The target is an SGNH/GDSL hydrolase family protein from Enterobacterales.

Target sequence: MEYIHSYLKGGSWFTLGDSITERGWYQPIVAENLGLAHWTNYGIGGTCIAQKNEHDNSAICLRYKTMGEDPDLITIWGGGNDFGFNFGSEGGTEIGDRNDKTSLTFYGAMDLLLTGVIKKYPLARVGFCCYDTRFNCAWS

Starting nanobody, numbered sequentially along the chain: DVQLQASGGGSVQAGGSLRLSCVASQNISVDHKMGWYRQVPGSQRERVALINSRGTLYAGSVEGRFTISRDNAKNSIYLQMNNLKPEDSAVYYCRALAGGVYWGQGTQVTVSS

Modelled complex:
């Protein structure tokens, strides 16, 4: 397999997400393919991109604020729990509208998350993947 | 592998200026992150300034006083340090992420009151 991004080789990686990220299964494979030296796992199972309610501090769109310093790569894998296929969860989060700016809808939370991460980590490459096929992976 | 040669350190009075240089042994793309770190004895190295094709990032303690720049034709980065303070005294290290993590040997900066 060819290395895709030589400027990441030897770098550090923050993985933000839910149970898929928390399990830690994909990080070794991706790190080998990209030549990353290490990663920090910020996955927490059962968490959504958007807040489930105003008191949900576990939402991915808020948790990026707790991440460390100077990553070279940030990937965000989420959305599965938002769209209602959650083990032990009833309902997802509200999908909302593309122009929403609230953390209480999926679209609002996505906007807050992506703009917030890019602002906090201006030198890092940022990738986003959603489990729901209605959304594509994106890179900054 | 990449060799980094840092220079430009020295002694100055508070309020003075210094310019550090770091030359890489190979062409380094603008996409590669490079920067300056510093270390006071007994402490870990701390970030001072970083640069890549997306922009620059400064430690809060040096923002407005220090400026990182890059000259790709010379495979070099620079740190212009103005209005130096005694707390800026440290060994300054150049770092590159260029197919791996590479460090320069360091250059001493000493700022006296």
């Amino acid at each position: 397999m060819e290395y895709i991004h030589s400027y990441l080789k030897g770098g550090s990686w923050f993985t933000l997400g839910d149970s898929i990220t928390e399990r830690g299964w994909y990080q070794p494979i991706v790190a080998e393919n990209l030549g990353l030296a290490h990663w920090t796992n910020y996955g927490i199972g059962g968490t959504c991109i958007a807040q489930k309610n105003e008191h949900d501090n576990s939402a991915i769109c808020l948790r990026y604020k707790t991440m460390g310093e100077d990553p070279d790569l940030i990937t965000i894998w989420g959305g599965g729990n938002d769209f209602g296929f959650n083990f032990g969860s009833e309902g997802g989060t509200e999908i909302g509208d593309r122009n929403d700016k609230t953390s209480l809808t999926f679209y609002g939370a996505m906007d807050l998350l992506l703009t917030g991460v890019i602002k906090k980590y201006p030198l890092a490459r940022v990738g986003f993947c959603c489990y729901d096929t209605r959304f594509n992976c994106a890179w900054s | 592998d990449v060799q980094l040669q840092a220079s430009g350190g020295g002694s100055v009075q508070a309020g003075g200026s210094l310019r550090l240089s770091c030359v890489a042994s190979q062409n380094i793309s603008v996409d590669h992150k490079m920067g300056w770190y510093r270390q006071v004895p007994g402490s870990q190295r701390e970030r001072v300034a970083l640069i890549n094709s997306r922009g620059t990032l400064y430690a809060g303690s040096v923002e407005g006083r220090f400026t990182i720049s890059r000259d790709n034709a010379k495979n070099s980065i620079y740190l212009q340090m103005n209005n130096l303070k005694p707390e800026d005294s440290a060994v300054y290290y150049c770092r590159a992420l260029a197919g791996g993590v590479y460090w320069g040997q360091g250059t001493q900066v000493t700022v006296s009151s």

All structures and binding effects described here are predictions from modelled interfaces, not measurements.

The first candidate carries T56V/L97F. In the starting nanobody, which serves as the template, T56 of CDR2 grazes target L123, while L97 of CDR3 rests against target G10, G11 and D72. Per the model, the pair probably impairs recognition of the target. F97 finds no stable partner, and although binder K33 gains a hydrogen bond to the backbone of target D70, binder G99 and V101 lose their hold on target S6 and G10. The ring may fit poorly where leucine sat, but the edits are not tested separately.

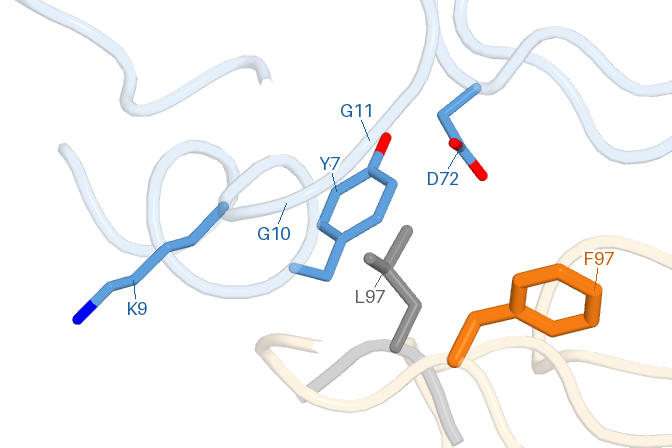
L97F beside target Y7, K9, G10, G11 and D72, with the old side chain gray, the new one orange and target residues blue. In every panel, a dashed line is a polar contact in that particular model; the text follows the consensus of the predictions, so the two can differ.

G99V alters a CDR3 glycine that makes a backbone hydrogen bond with target S6. Scored against the target, this candidate shows a predicted loss in affinity. The valine lies against S6 without that bond, perhaps because a branched side chain restricts a loop that benefits from glycine's flexibility.

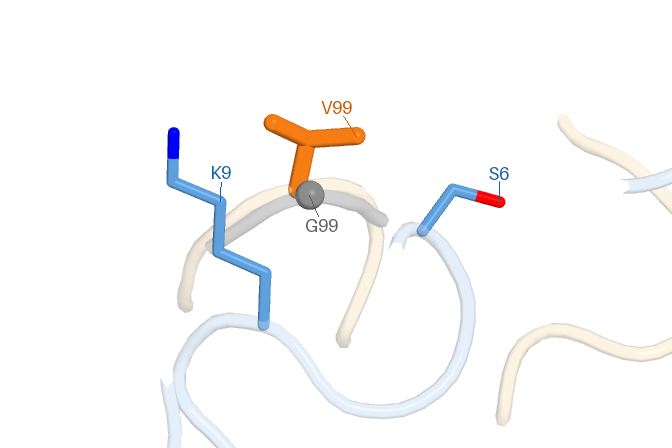
G99V with target S6 and K9.

D31I/T56M replaces a CDR1 aspartate lying against target Y7 and the threonine at the edge of target L123. Modelling suggests that the binder loses much of its affinity. No reliable bound arrangement emerges, so contacts cannot explain the loss or assign it to either edit.

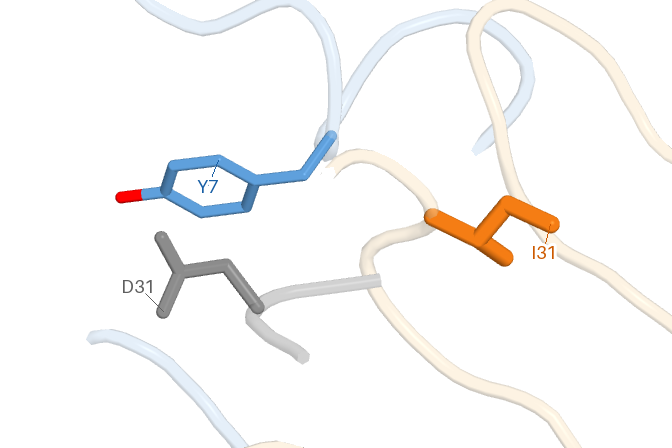
D31I, laid onto the template's pose, with target Y7.

L50M/R54K changes two CDR2 residues that lean on target L123. R54 also hydrogen-bonds to the backbone of target S140 and sits near the like-charged target R125. The predicted outcome is a gain in binding, and this candidate becomes the template. M50 only brushes target D70 and L123, whereas K54 lies along target P122, L123, A124 and R125, and binder D31 gains a salt bridge to R125. Lysine may fit this stretch better than the bulkier arginine, though either edit could be responsible.

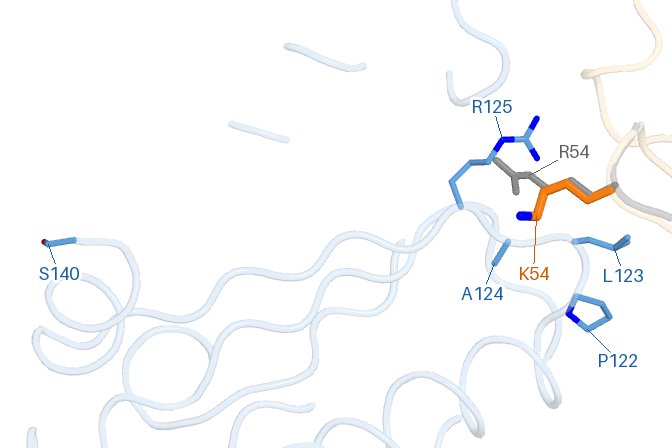
R54K with target P122, L123, A124, R125 and S140.

In H32F/G99W, aromatic residues replace a CDR1 histidine that contacts target S6 and Y7 and a glycine that now only skims target K9. According to the model, recognition probably suffers. F32 keeps Y7 but loses S6, while W99 settles against S6 and bonds to its backbone. Restoring that hydrogen bond is apparently not enough to make the pair favorable.

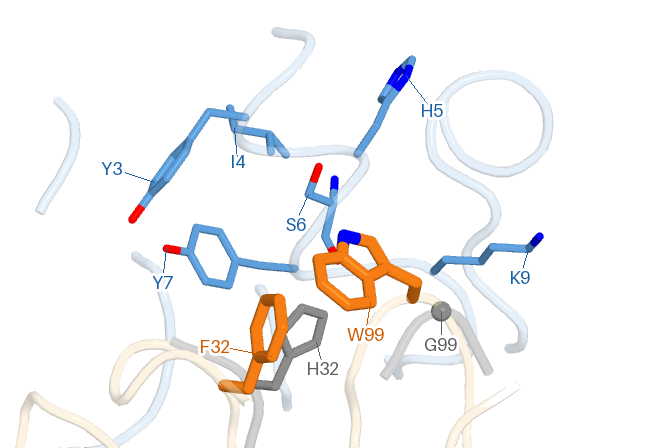
G99W and H32F with target Y3, I4, H5, S6, Y7 and K9.

N52M removes a CDR2 asparagine that both touches target L123 and hydrogen-bonds to its backbone. The candidate registers a large loss in computed affinity. The model cannot place it with confidence. Methionine is longer and lacks the amide, so a plausible inference is that the asparagine's hydrogen bond anchors CDR2.

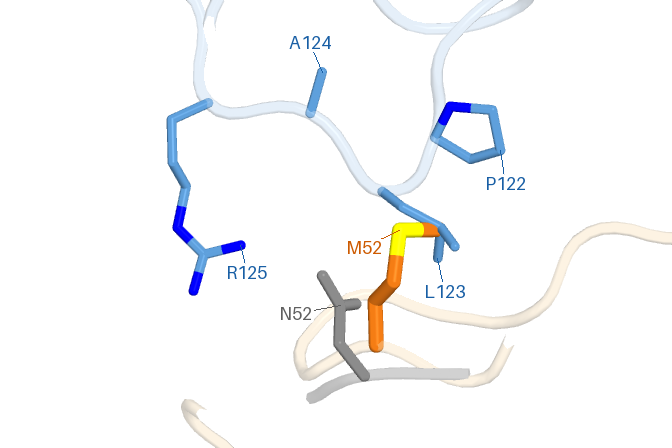
N52M, laid onto the template's pose, with target P122, L123, A124 and R125.

Q26N/N27D edits two CDR1 residues that have no lasting contact with the target. Modelling suggests that the binder roughly retains its affinity, and the template stays as it is. Neither new residue engages the target, which probably explains why a shorter side chain and an added charge matter little.

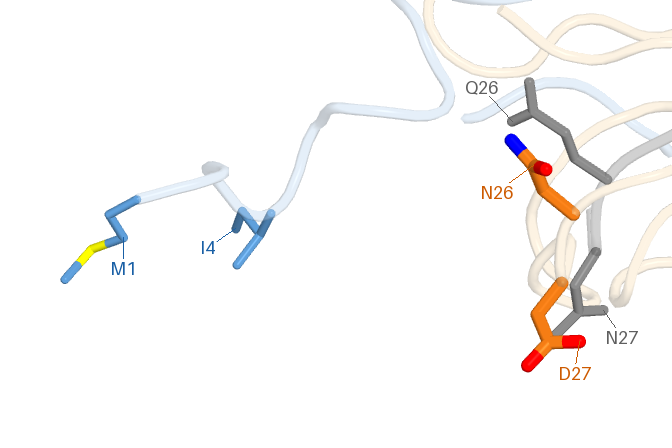
Q26N and N27D with target M1 and I4.

T56M/L57D acts beside target P122 and L123, which T56 touches lightly and L57 more fully. The predicted outcome is stronger binding, and both edits enter the template. M56 and D57 keep much the same contacts, but the interface shifts elsewhere. Framework Y37 gains a hydrogen bond to target D70, binder K54 leaves P122, and the salt bridges from binder D31 to target R125 and from binder R47 to D70 disappear. These exchanges do not clearly explain the gain. The acceptance of M56 here does cast suspicion on D31I in the earlier pair.

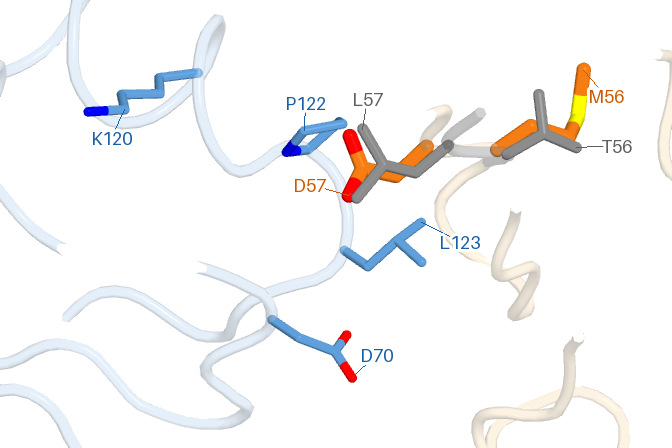
T56M and L57D with target D70, K120, P122 and L123.

I51N/G100L replaces a CDR2 isoleucine in marginal contact with target L123 and a CDR3 glycine whose backbone bonds to that of target K9. Per the model, the pair probably impairs recognition severely. No dependable complex is obtained. A polar residue at 51 could disturb the nanobody's own packing, or leucine could distort CDR3, but both are conjecture.

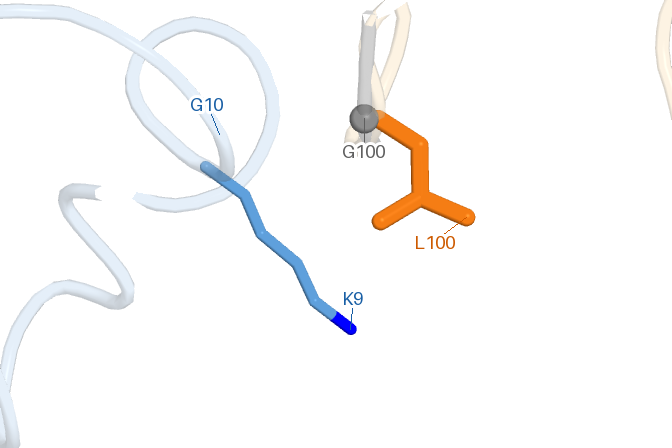
G100L, laid onto the template's pose, with target K9 and G10.

H32F is next made alone, at the histidine lying against target S6 and Y7. Scored against the target, it gives a predicted loss in affinity. Phenylalanine again keeps only Y7, suggesting that the smaller, polar imidazole is better suited to a site beside serine.

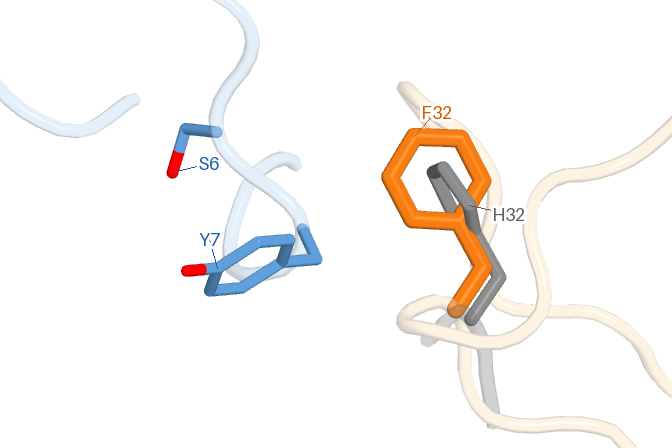
H32F with target S6 and Y7.

D57S/L97I changes the aspartate against target P122 and L123 and the leucine against target G10, G11 and D72. Modelling indicates that affinity falls sharply. S57 retains only L123, I97 makes just glancing contact with target Y7, K9, G11 and D72, and binder G100 loses its backbone bond to K9. As with F97, the looser fit suggests that leucine's shape matters beyond its hydrophobicity, although D57S may share the blame.

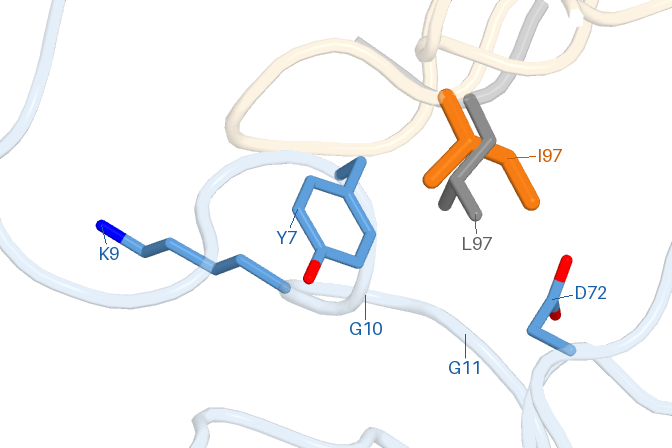
L97I with target Y7, K9, G10, G11 and D72.

G55D adds a charged side chain to a CDR2 glycine that just reaches target L123. The computed outcome is a large loss of binding. D55 meets target P122, and binder G99 and V101 regain their contacts with target S6 and G10, but binder K54 comes away from L123. The CDR2 turn may need glycine to hold its neighbors in place.

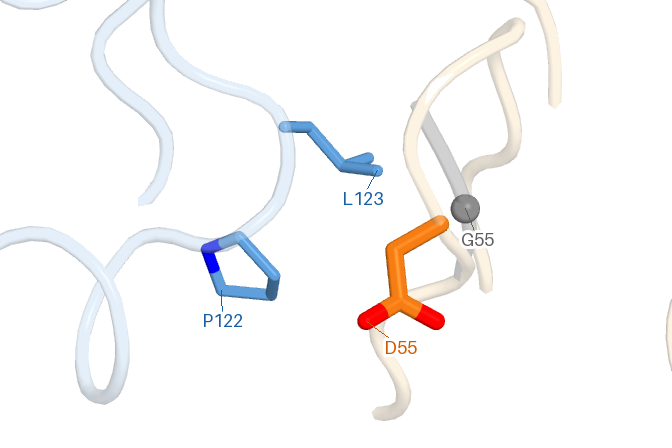
G55D with target P122 and L123.

L97F/G99Y puts aromatic rings into CDR3, where L97 sits against target G10, G11 and D72 and G99 skims target S6 and K9. Per the model, recognition is probably greatly weakened. The binder's placement is too uncertain for contacts to be read, though crowding would be consistent with the earlier candidates that enlarge these residues.

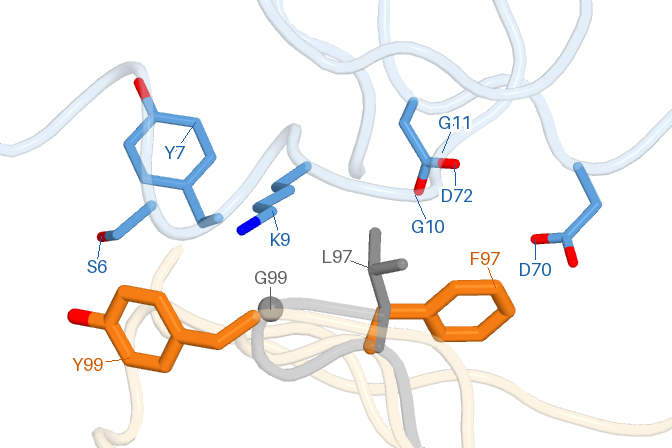
L97F and G99Y, laid onto the template's pose, with target S6, Y7, K9, G10, G11, D70 and D72.

S29P changes a CDR1 serine that makes no persistent contact with the target. The candidate shows a gain in predicted affinity and becomes the template. Proline does not engage the target either, and binder G100 loses its backbone bond to target K9, so the contacts do not explain the gain. Proline may stiffen CDR1 in a useful conformation.

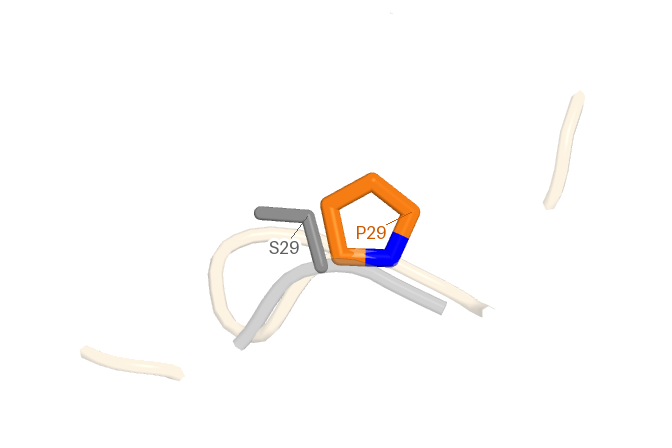
S29P, with no target residue close enough to be drawn.

K33R replaces a CDR1 lysine that forms salt bridges with target D70 and D72, hydrogen-bonds to the D70 backbone and touches target L123. Modelling suggests that the binder loses a great deal of affinity. Arginine keeps the salt bridges and L123 but not the backbone bond, and binder K54 parts from target R125. Added contact between binder Y37 and D70, and the restored bond from binder G100 to target K9, do not compensate. The site seems to require lysine's compact ammonium group as well as its charge.

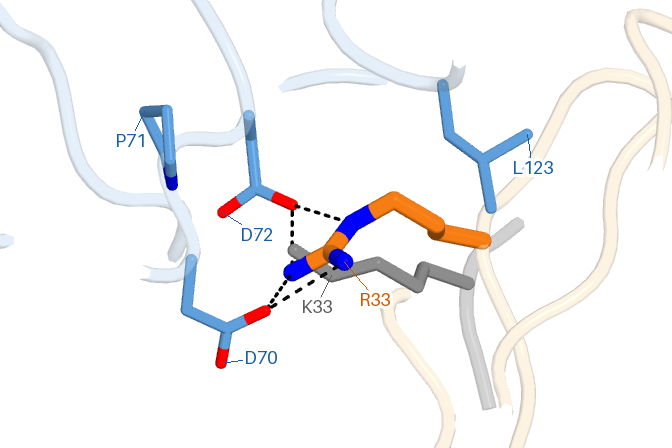
K33R with target D70, P71, D72 and L123.

The best design overall carries S29P/L50M/R54K/T56M/L57D. Its interface is modelled with confidence, and it is predicted to bind far better than the starting nanobody.

Final sequence: DVQLQASGGGSVQAGGSLRLSCVASQNIPVDHKMGWYRQVPGSQRERVAMINSKGMDYAGSVEGRFTISRDNAKNSIYLQMNNLKPEDSAVYYCRALAGGVYWGQGTQVTVSS

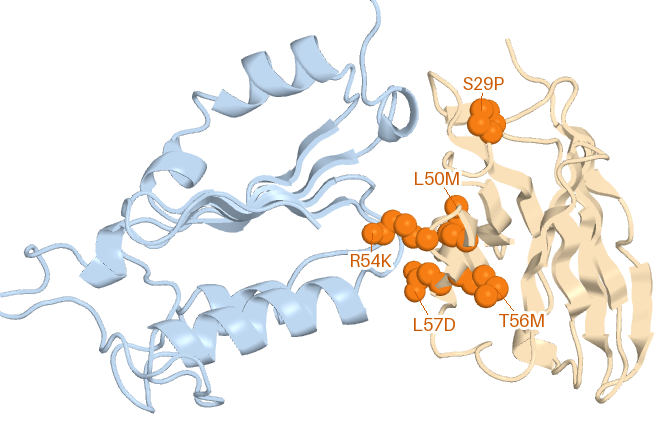
The final complex, with the target pale blue, the binder pale orange and the side chains that differ from the start as orange spheres.

The predictions favor a binder that meets the target's acidic loop with basic and polar side chains. Binder K33 pairs with target D70 and D72, supported by binder R95 and Y37 at D70 and by binder R47 at target E69. Along target P122 to R125, they favor a CDR2 with an asparagine amide at 52 and glycine at 55, together with M50/K54 and M56/D57, whose benefits are established only as pairs. Near the target's N-terminus, they favor binder D31 against Y7, a histidine at 32 against S6 and Y7, and a leucine at 97 against G10 and G11. Proline at binder position 29 helps without direct contact.

The edits to avoid are arginine at 33, methionine at 52, phenylalanine at 32, aspartate at 55 and added bulk at 99. Replacing D31, I51, L97 or G100 also looks unfavorable, though that evidence comes only from paired edits. In these models, preserving charge or hydrophobicity is not sufficient, and side-chain shape and hydrogen bonding appear to matter as well.